User: The target is a DUF1905 domain-containing protein from Microbacteriaceae: MRIEFESVVTRWEKRVDDWFFATMPGEISVELRELPAPPRGFGSLRVQARIGASIWNTSIFFDGAAFVLPLKKAIRTAQDISEGDIVLVDLDVLDL

The starting antibody Fv is: VH: EVQLVQSGAEVKKPGSSVKVSCKASGGTFNKYAISWVRQAPGQGLEWMGGIIPILGTANYAQKFQGRVTITADESTSTAYMELSSLRSEDTAVYYCARGPPGYYHTASPFHSWGQGTLVTVSS VL: NFMLTQPHSVSESPGKTVTISCTRSSGNIGKGFVYWYQQRPGSAPTTVIYRNNNRPSGVPDRFSGSIDSSSNSASLTISGLKTEDEADYYCQSRESKRLSVVFGGGTKLTVL

The two are predicted to dock like this:
């Protein structure tokens, strides 16, 4: 299953490090959550993600309201992504 | 298959507004981006903007910002494009177009197209 | 923003192969997907290539798309050219960070 959406890059501050995320819109996240998928820990789904020319395999996680995509430093550097940027996220949901 | 049926041709005076409708049938309306693209006589395609009804999000091309309003009515499965302060250079065929499933942004690709609506602006 | 430049017109004989180019003025064409639309006179456009090189159902396999990052361009190739392929062809792309759709200027294909 393929999903492509826009997202504003957000930062989540922790005591020891900052994480950056692209959040799937809540309405779409709820619909995706309802689809039959193999059981996995922590409400996660395996995806192949794309932003621009960067393609990587990772997991998206349901935070209680929406699925979030972690944006690791290598991807942010390669795509020149900063907090507050709008990114076009392309997911191929591998578990579906 | 999704079908997009647009409202009929219109003739308008400069300075007025036009509102074109685009009714979708044969699918789930609110989950798809609806875009508006115009084509002046003998010219190319020009993107005006789009909306994602389930998200309530509308975006506009910079050229049209402030003159175009794109809305959707989920209860009637109809999108609307309203262009104000019309000029003669706004004479064009206006197309609505719908993205494929799974594309939740206003710059979605165009999978299905309406038949087009000719808007003529003349004094 | 960027522009997509297409030749104004191309022509070729039936049975031959034609290539229509789409060159991006700035940025990297590989950081976005390219789409191709066919428009016959008096008709709405239809999609012939999506996501660089994929064909929708019902589009013949003689239509193909490609990306050349070194020339910052995309190409639509039509082999085994038929008279019904005579139409206008538009490339389209967007930036990965911007919600802005850009069309090429269009190419009139004549089959002689």

Where do they meet?

Reply: VH CDR-H3 lies along the target strand I3 to E6, while the other VH loops reach P25 and the helix bearing E27 and E31. VL faces the target around R50, G52 and L88. Numbering is sequential along each chain, and residues without a VH or VL label are the target's. All structures and effects here come from a structural model, so they are plausible predictions that no measurement has checked.

User: What does VH N59R + VH H105I do to the starting reference?

Reply: It is predicted to be severely damaging. VH N59 only grazes E6, but VH H105 hydrogen-bonds to E4 and rests against E4, F5, E6 and L88. The variant cannot be placed reliably, plausibly because isoleucine lacks histidine's polar ring.

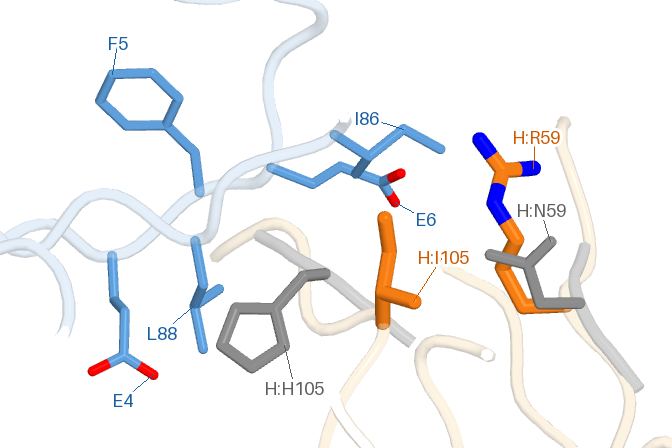
VH N59R + VH H105I overlaid on the reference pose near E4, E6 and L88, with old side chains gray, new ones orange and target residues blue. Here and below, any dashes link polar atoms that lie close in one sampled model; the text counts only contacts that most of the models share.

User: And VH Y104S + VL L99K?

Reply: The prediction is heavy damage, with no dependable binding arrangement. VH Y104 nestles against I3, F5 and I28, and VL L99 against E6. Serine is probably too small and polar for the tyrosine's hydrophobic patch, though either edit could contribute.

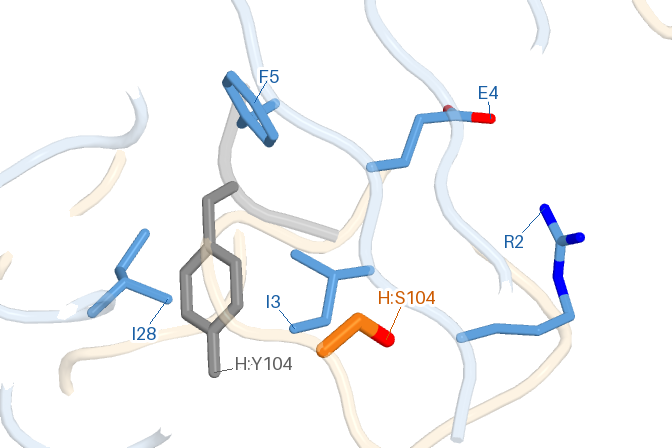
VH Y104S overlaid on the reference pose near I3, F5 and I28.

User: What about VL F33Y?

Reply: It is predicted to be tolerated, leaving the reference unchanged. The ring still lies against R50, and its new hydroxyl hydrogen-bonds to R50 and D90. Those bonds may only repay the cost of displacing water.

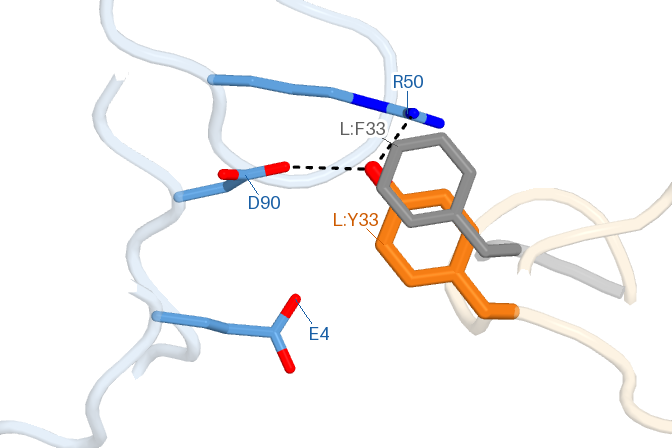
VL F33Y beside R50 and D90.

User: How does VH P100G + VL S96N fare?

Reply: This pair is predicted to be advantageous and becomes the reference. VH position 100 has no lasting target contact either way. VL N96 merely brushes G52 and L88, losing serine's backbone bond to L88, and the bonds from VL G30 to R50 and VL K97 to D80 also go. However, VH Y104 and VH T106 gain backbone hydrogen bonds to E6, and VH K31 meets I28. Glycine may let CDR-H3 settle along the strand, but neither edit is isolated.

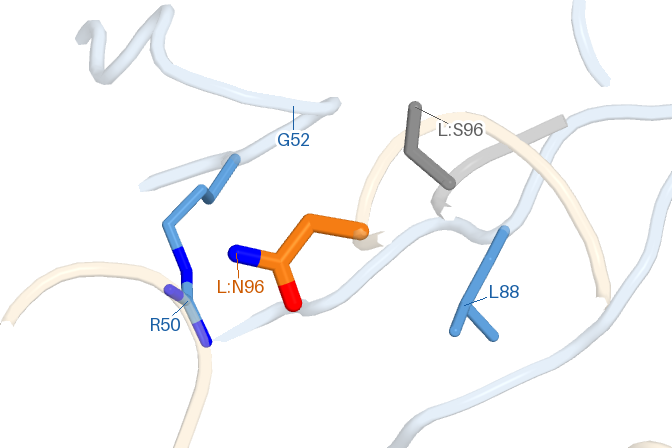
VL S96N beside R50, G52 and L88.

User: What happens with VH K31R + VL L99N?

Reply: It is predicted to be very damaging, leaving the pose uncertain. In the reference, VH K31 forms a salt bridge with E31, and VL L99 touches E6, I86 and L88. Arginine keeps the charge, so losing leucine's nonpolar surface seems the likelier cause.

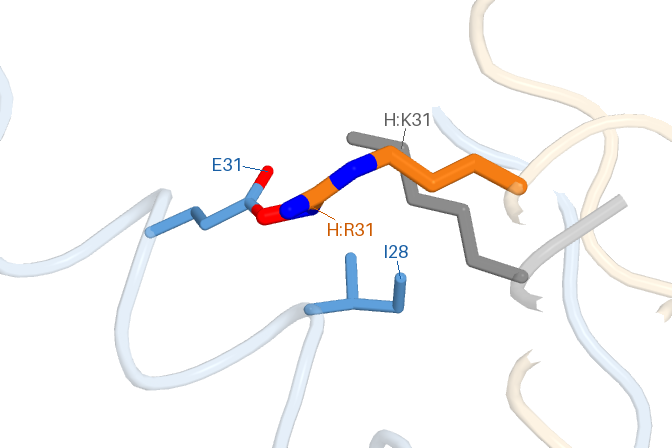
VH K31R beside I28 and E31.

User: And VL G32Q + VL R51W?

Reply: Severe damage is expected, and no convincing complex emerges. VL G32 skims R50, while VL R51 pairs with E4 despite the nearby positive R2. Tryptophan cannot form that salt bridge, and glutamine may crowd its loop.

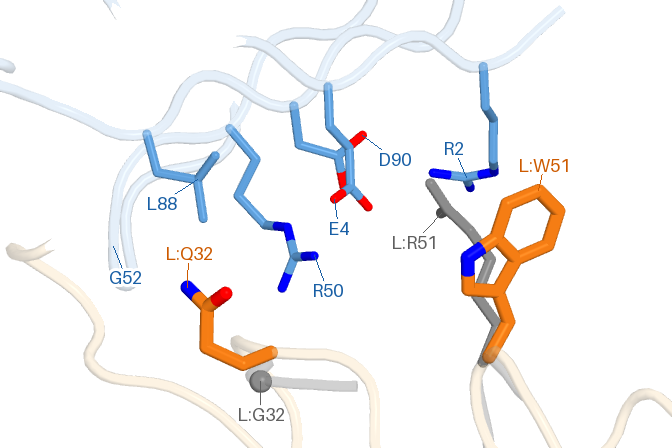
VL G32Q + VL R51W overlaid on the reference pose near R2, E4 and R50.

User: What of VH G102Y + VH A107T?

Reply: The pair is predicted to be highly damaging, with no trustworthy placement. VH G102 bonds backbone to backbone with E4, whereas VH A107 has no stable target contact. Added bulk at either position might distort the loop.

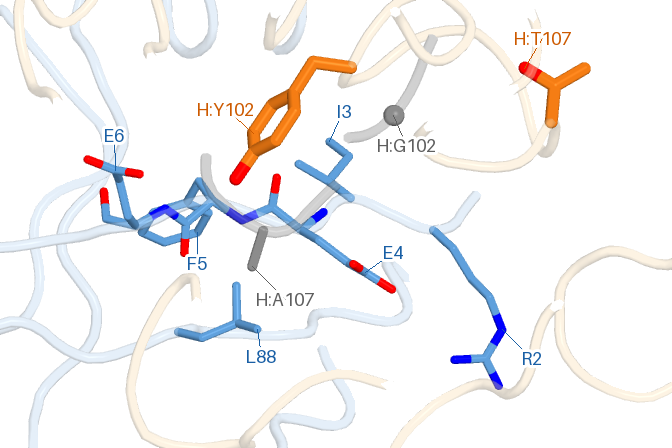
VH G102Y + VH A107T overlaid on the reference pose along R2 to E6.

User: How about VH L55V + VH Y103M?

Reply: This is predicted to be strongly damaging. VH L55 leans on P25, and VH Y103 on E4. Shortening one and removing the other's ring could loosen the fit, although the new contacts are unresolved.

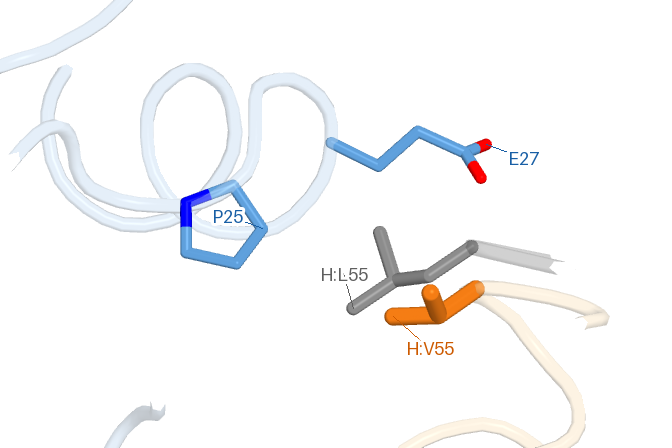
VH L55V beside P25 and E27.

User: And VH T106N + VL F33Y?

Reply: Major damage is predicted, without a reliable pose. VH T106 hydrogen-bonds to E6 through both backbone and side chain, and VL F33 covers R50. Since VL F33Y alone is tolerated in the starting design, suspicion falls on replacing the threonine.

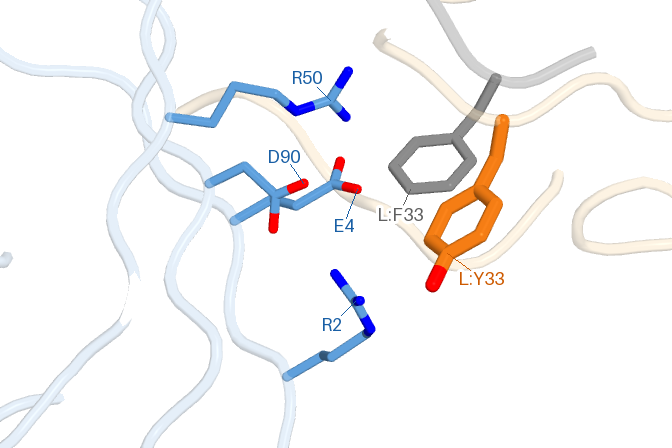
VL F33Y overlaid on the reference pose near R50 and D90.

User: What does VH Y104V + VH H105R do?

Reply: It is predicted to be severely damaging, and its placement is unclear. The original residues together cover I3 to E6, I28 and L88. Valine offers less surface, and arginine, although attractive to glutamates, probably cannot copy histidine's compact fit.

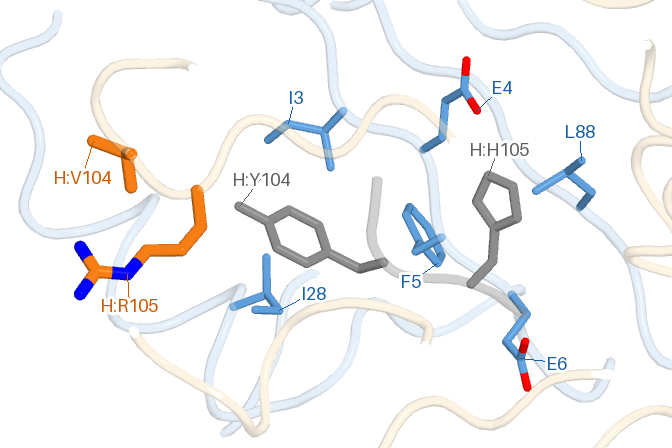
VH Y104V + VH H105R overlaid on the reference pose near E4, F5 and I28.

User: What about VH T106K + VL K97Q?

Reply: The model finds it very damaging and settles on no arrangement. Lysine removes the VH T106 hydroxyl that bonds to E6, while glutamine replaces VL K97, which bonds to the Q79 backbone. Either loss could matter.

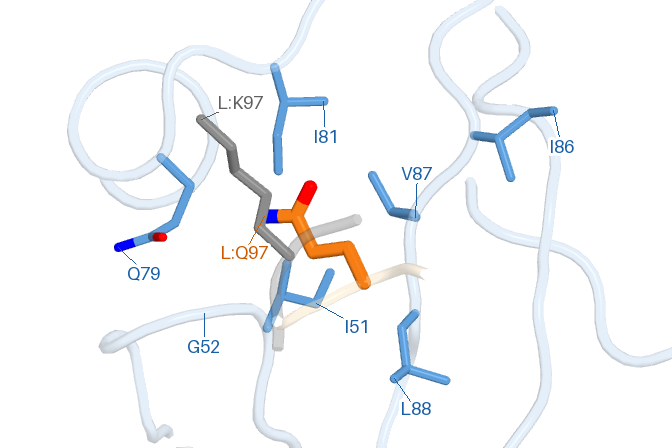
VL K97Q overlaid on the reference pose near Q79, I81 and I86.

User: And VH G102K + VH Y104V?

Reply: These edits are predicted to be heavily damaging, leaving no clear pose. Both original residues pair with the target's backbone. Lysine may disturb that pairing, and valine may underfill the patch at I3, F5 and I28.

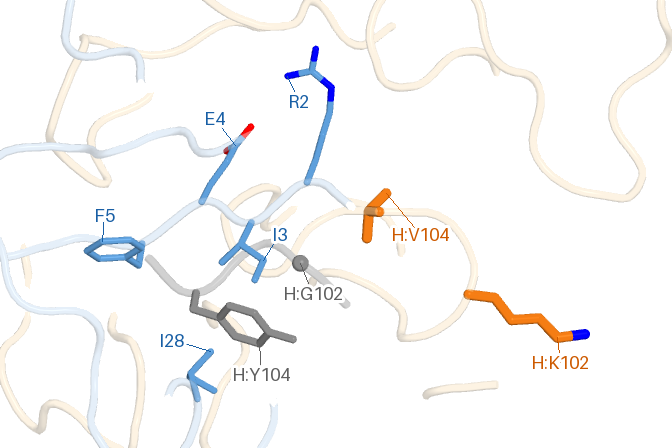
VH G102K + VH Y104V overlaid on the reference pose near I3, E4 and F5.

User: How does VL R51Y + VL N96Q compare?

Reply: It is predicted to be highly damaging, with the new contacts uncertain. VL N96 has only glancing contact with G52 and L88, so losing the salt bridge from VL R51 to E4 is the more natural explanation.

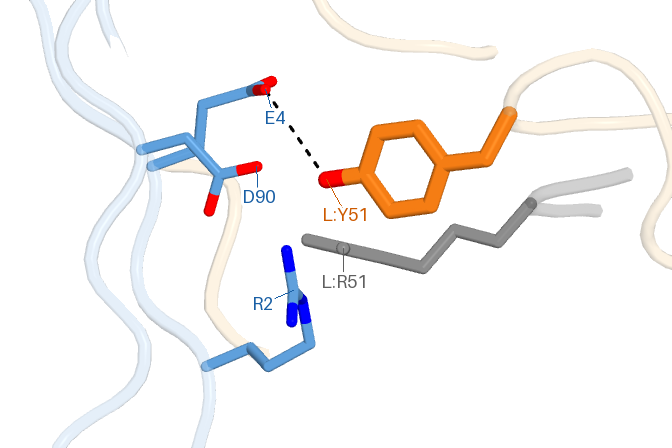
VL R51Y beside R2, E4 and D90.

User: What of VH H105F + VL R51H?

Reply: Severe damage is the prediction, with no credible complex. Both original side chains engage E4. Phenylalanine cannot make histidine's hydrogen bond, and histidine is shorter than arginine and mostly neutral, so E4 probably loses polar partners.

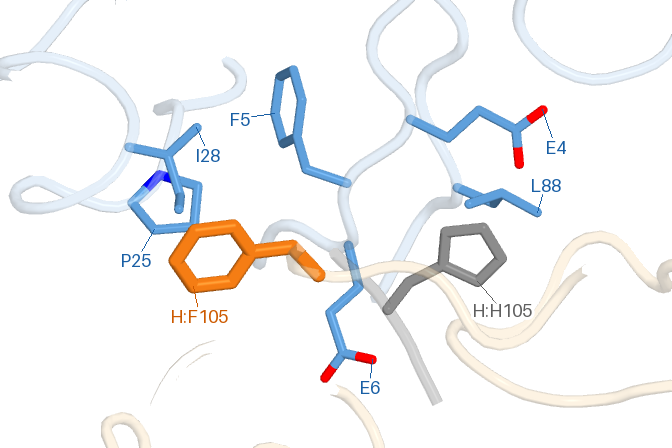
VH H105F overlaid on the reference pose near E4, F5, E6 and L88.

User: And VL K31Y?

Reply: This edit is predicted to be advantageous and joins the reference. The lysine's backbone hydrogen bond to R50 gives way to one from VL G30, while tyrosine lies against G52 and A53. These small loop residues probably leave an accessible surface for a flat ring.

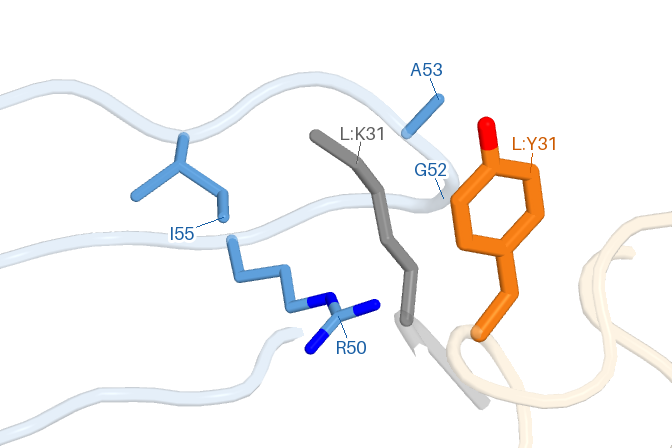
VL K31Y beside R50, G52 and A53.

User: What does VH G102Y do alone?

Reply: It is predicted to be strongly damaging. Tyrosine keeps the backbone bond with E4 and adds contact with M1 and I3, but VH T106 loses its hydrogen bonds to E6. The ring apparently gains local packing at the expense of the loop's fit farther along.

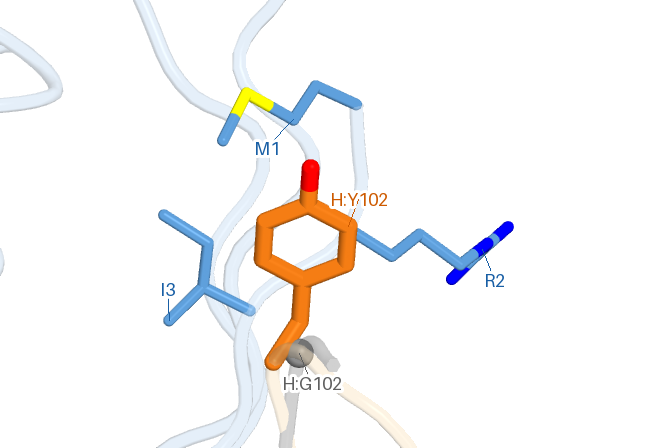
VH G102Y beside M1, R2 and I3.

User: How about VL N54E + VL N96W?

Reply: The pair is predicted to be advantageous and becomes the reference. VL position 54 makes no persistent target contact before or after. Where asparagine hardly reaches the target, VL W96 presses against I51, G52 and Q79 and restores the backbone bond with L88. The broad indole plausibly explains the gain, though VL N54E may contribute.

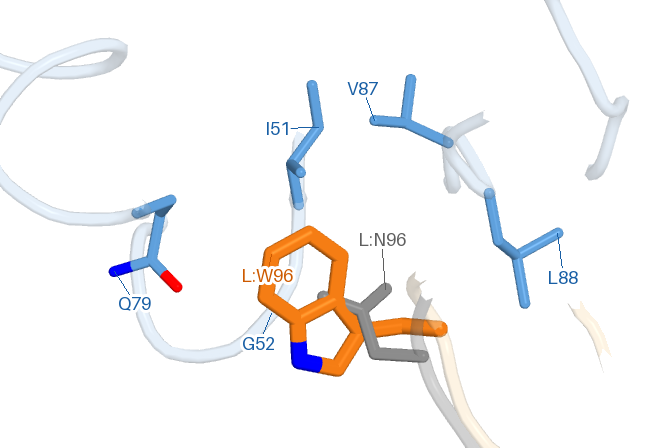
VL N96W beside I51, G52, Q79 and L88.

User: Which design is best overall?

Reply: The one carrying VH P100G + VL K31Y + VL N54E + VL S96W, which is predicted to be far better than the start: VH: EVQLVQSGAEVKKPGSSVKVSCKASGGTFNKYAISWVRQAPGQGLEWMGGIIPILGTANYAQKFQGRVTITADESTSTAYMELSSLRSEDTAVYYCARGGPGYYHTASPFHSWGQGTLVTVSS VL: NFMLTQPHSVSESPGKTVTISCTRSSGNIGYGFVYWYQQRPGSAPTTVIYRNNERPSGVPDRFSGSIDSSSNSASLTISGLKTEDEADYYCQSREWKRLSVVFGGGTKLTVL

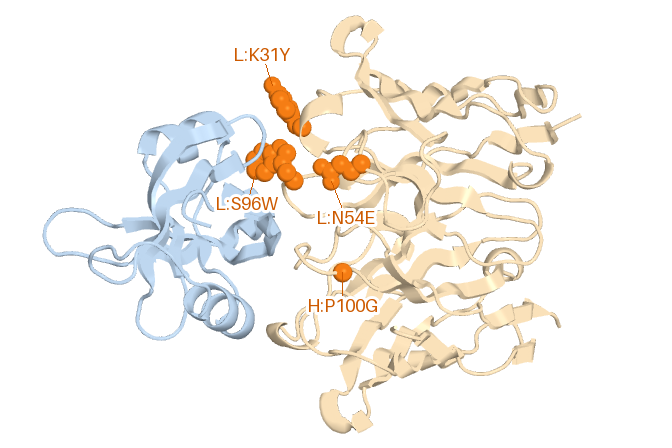
The final complex, with the target pale blue, the binder pale orange and side chains that differ from the start as orange spheres.

User: What does this target want from a binder?

Reply: The predictions favor a CDR-H3 whose backbone pairs with E4 and E6. That goes with glycine at VH 102, an aromatic ring at VH 104 over I3, F5 and I28, histidine at VH 105 for E4, and threonine at VH 106 for E6.

Around this core, they favor positive side chains opposite acidic ones: VH K31 at E31, VL R51 at E4 and D90, VL R94 at E4, and VL K97 at D85. Broad rings at VL 31 and VL 96 suit the surface from I51 to A53, and leucine at VL 99 suits I86 and L88. Most of these preferences rest on contacts or paired edits, so individual contributions remain uncertain.

They argue against bulk at VH 102, small replacements at VH 104, removing the polar partners of E4, and added packing that costs the hydrogen bonds to E6.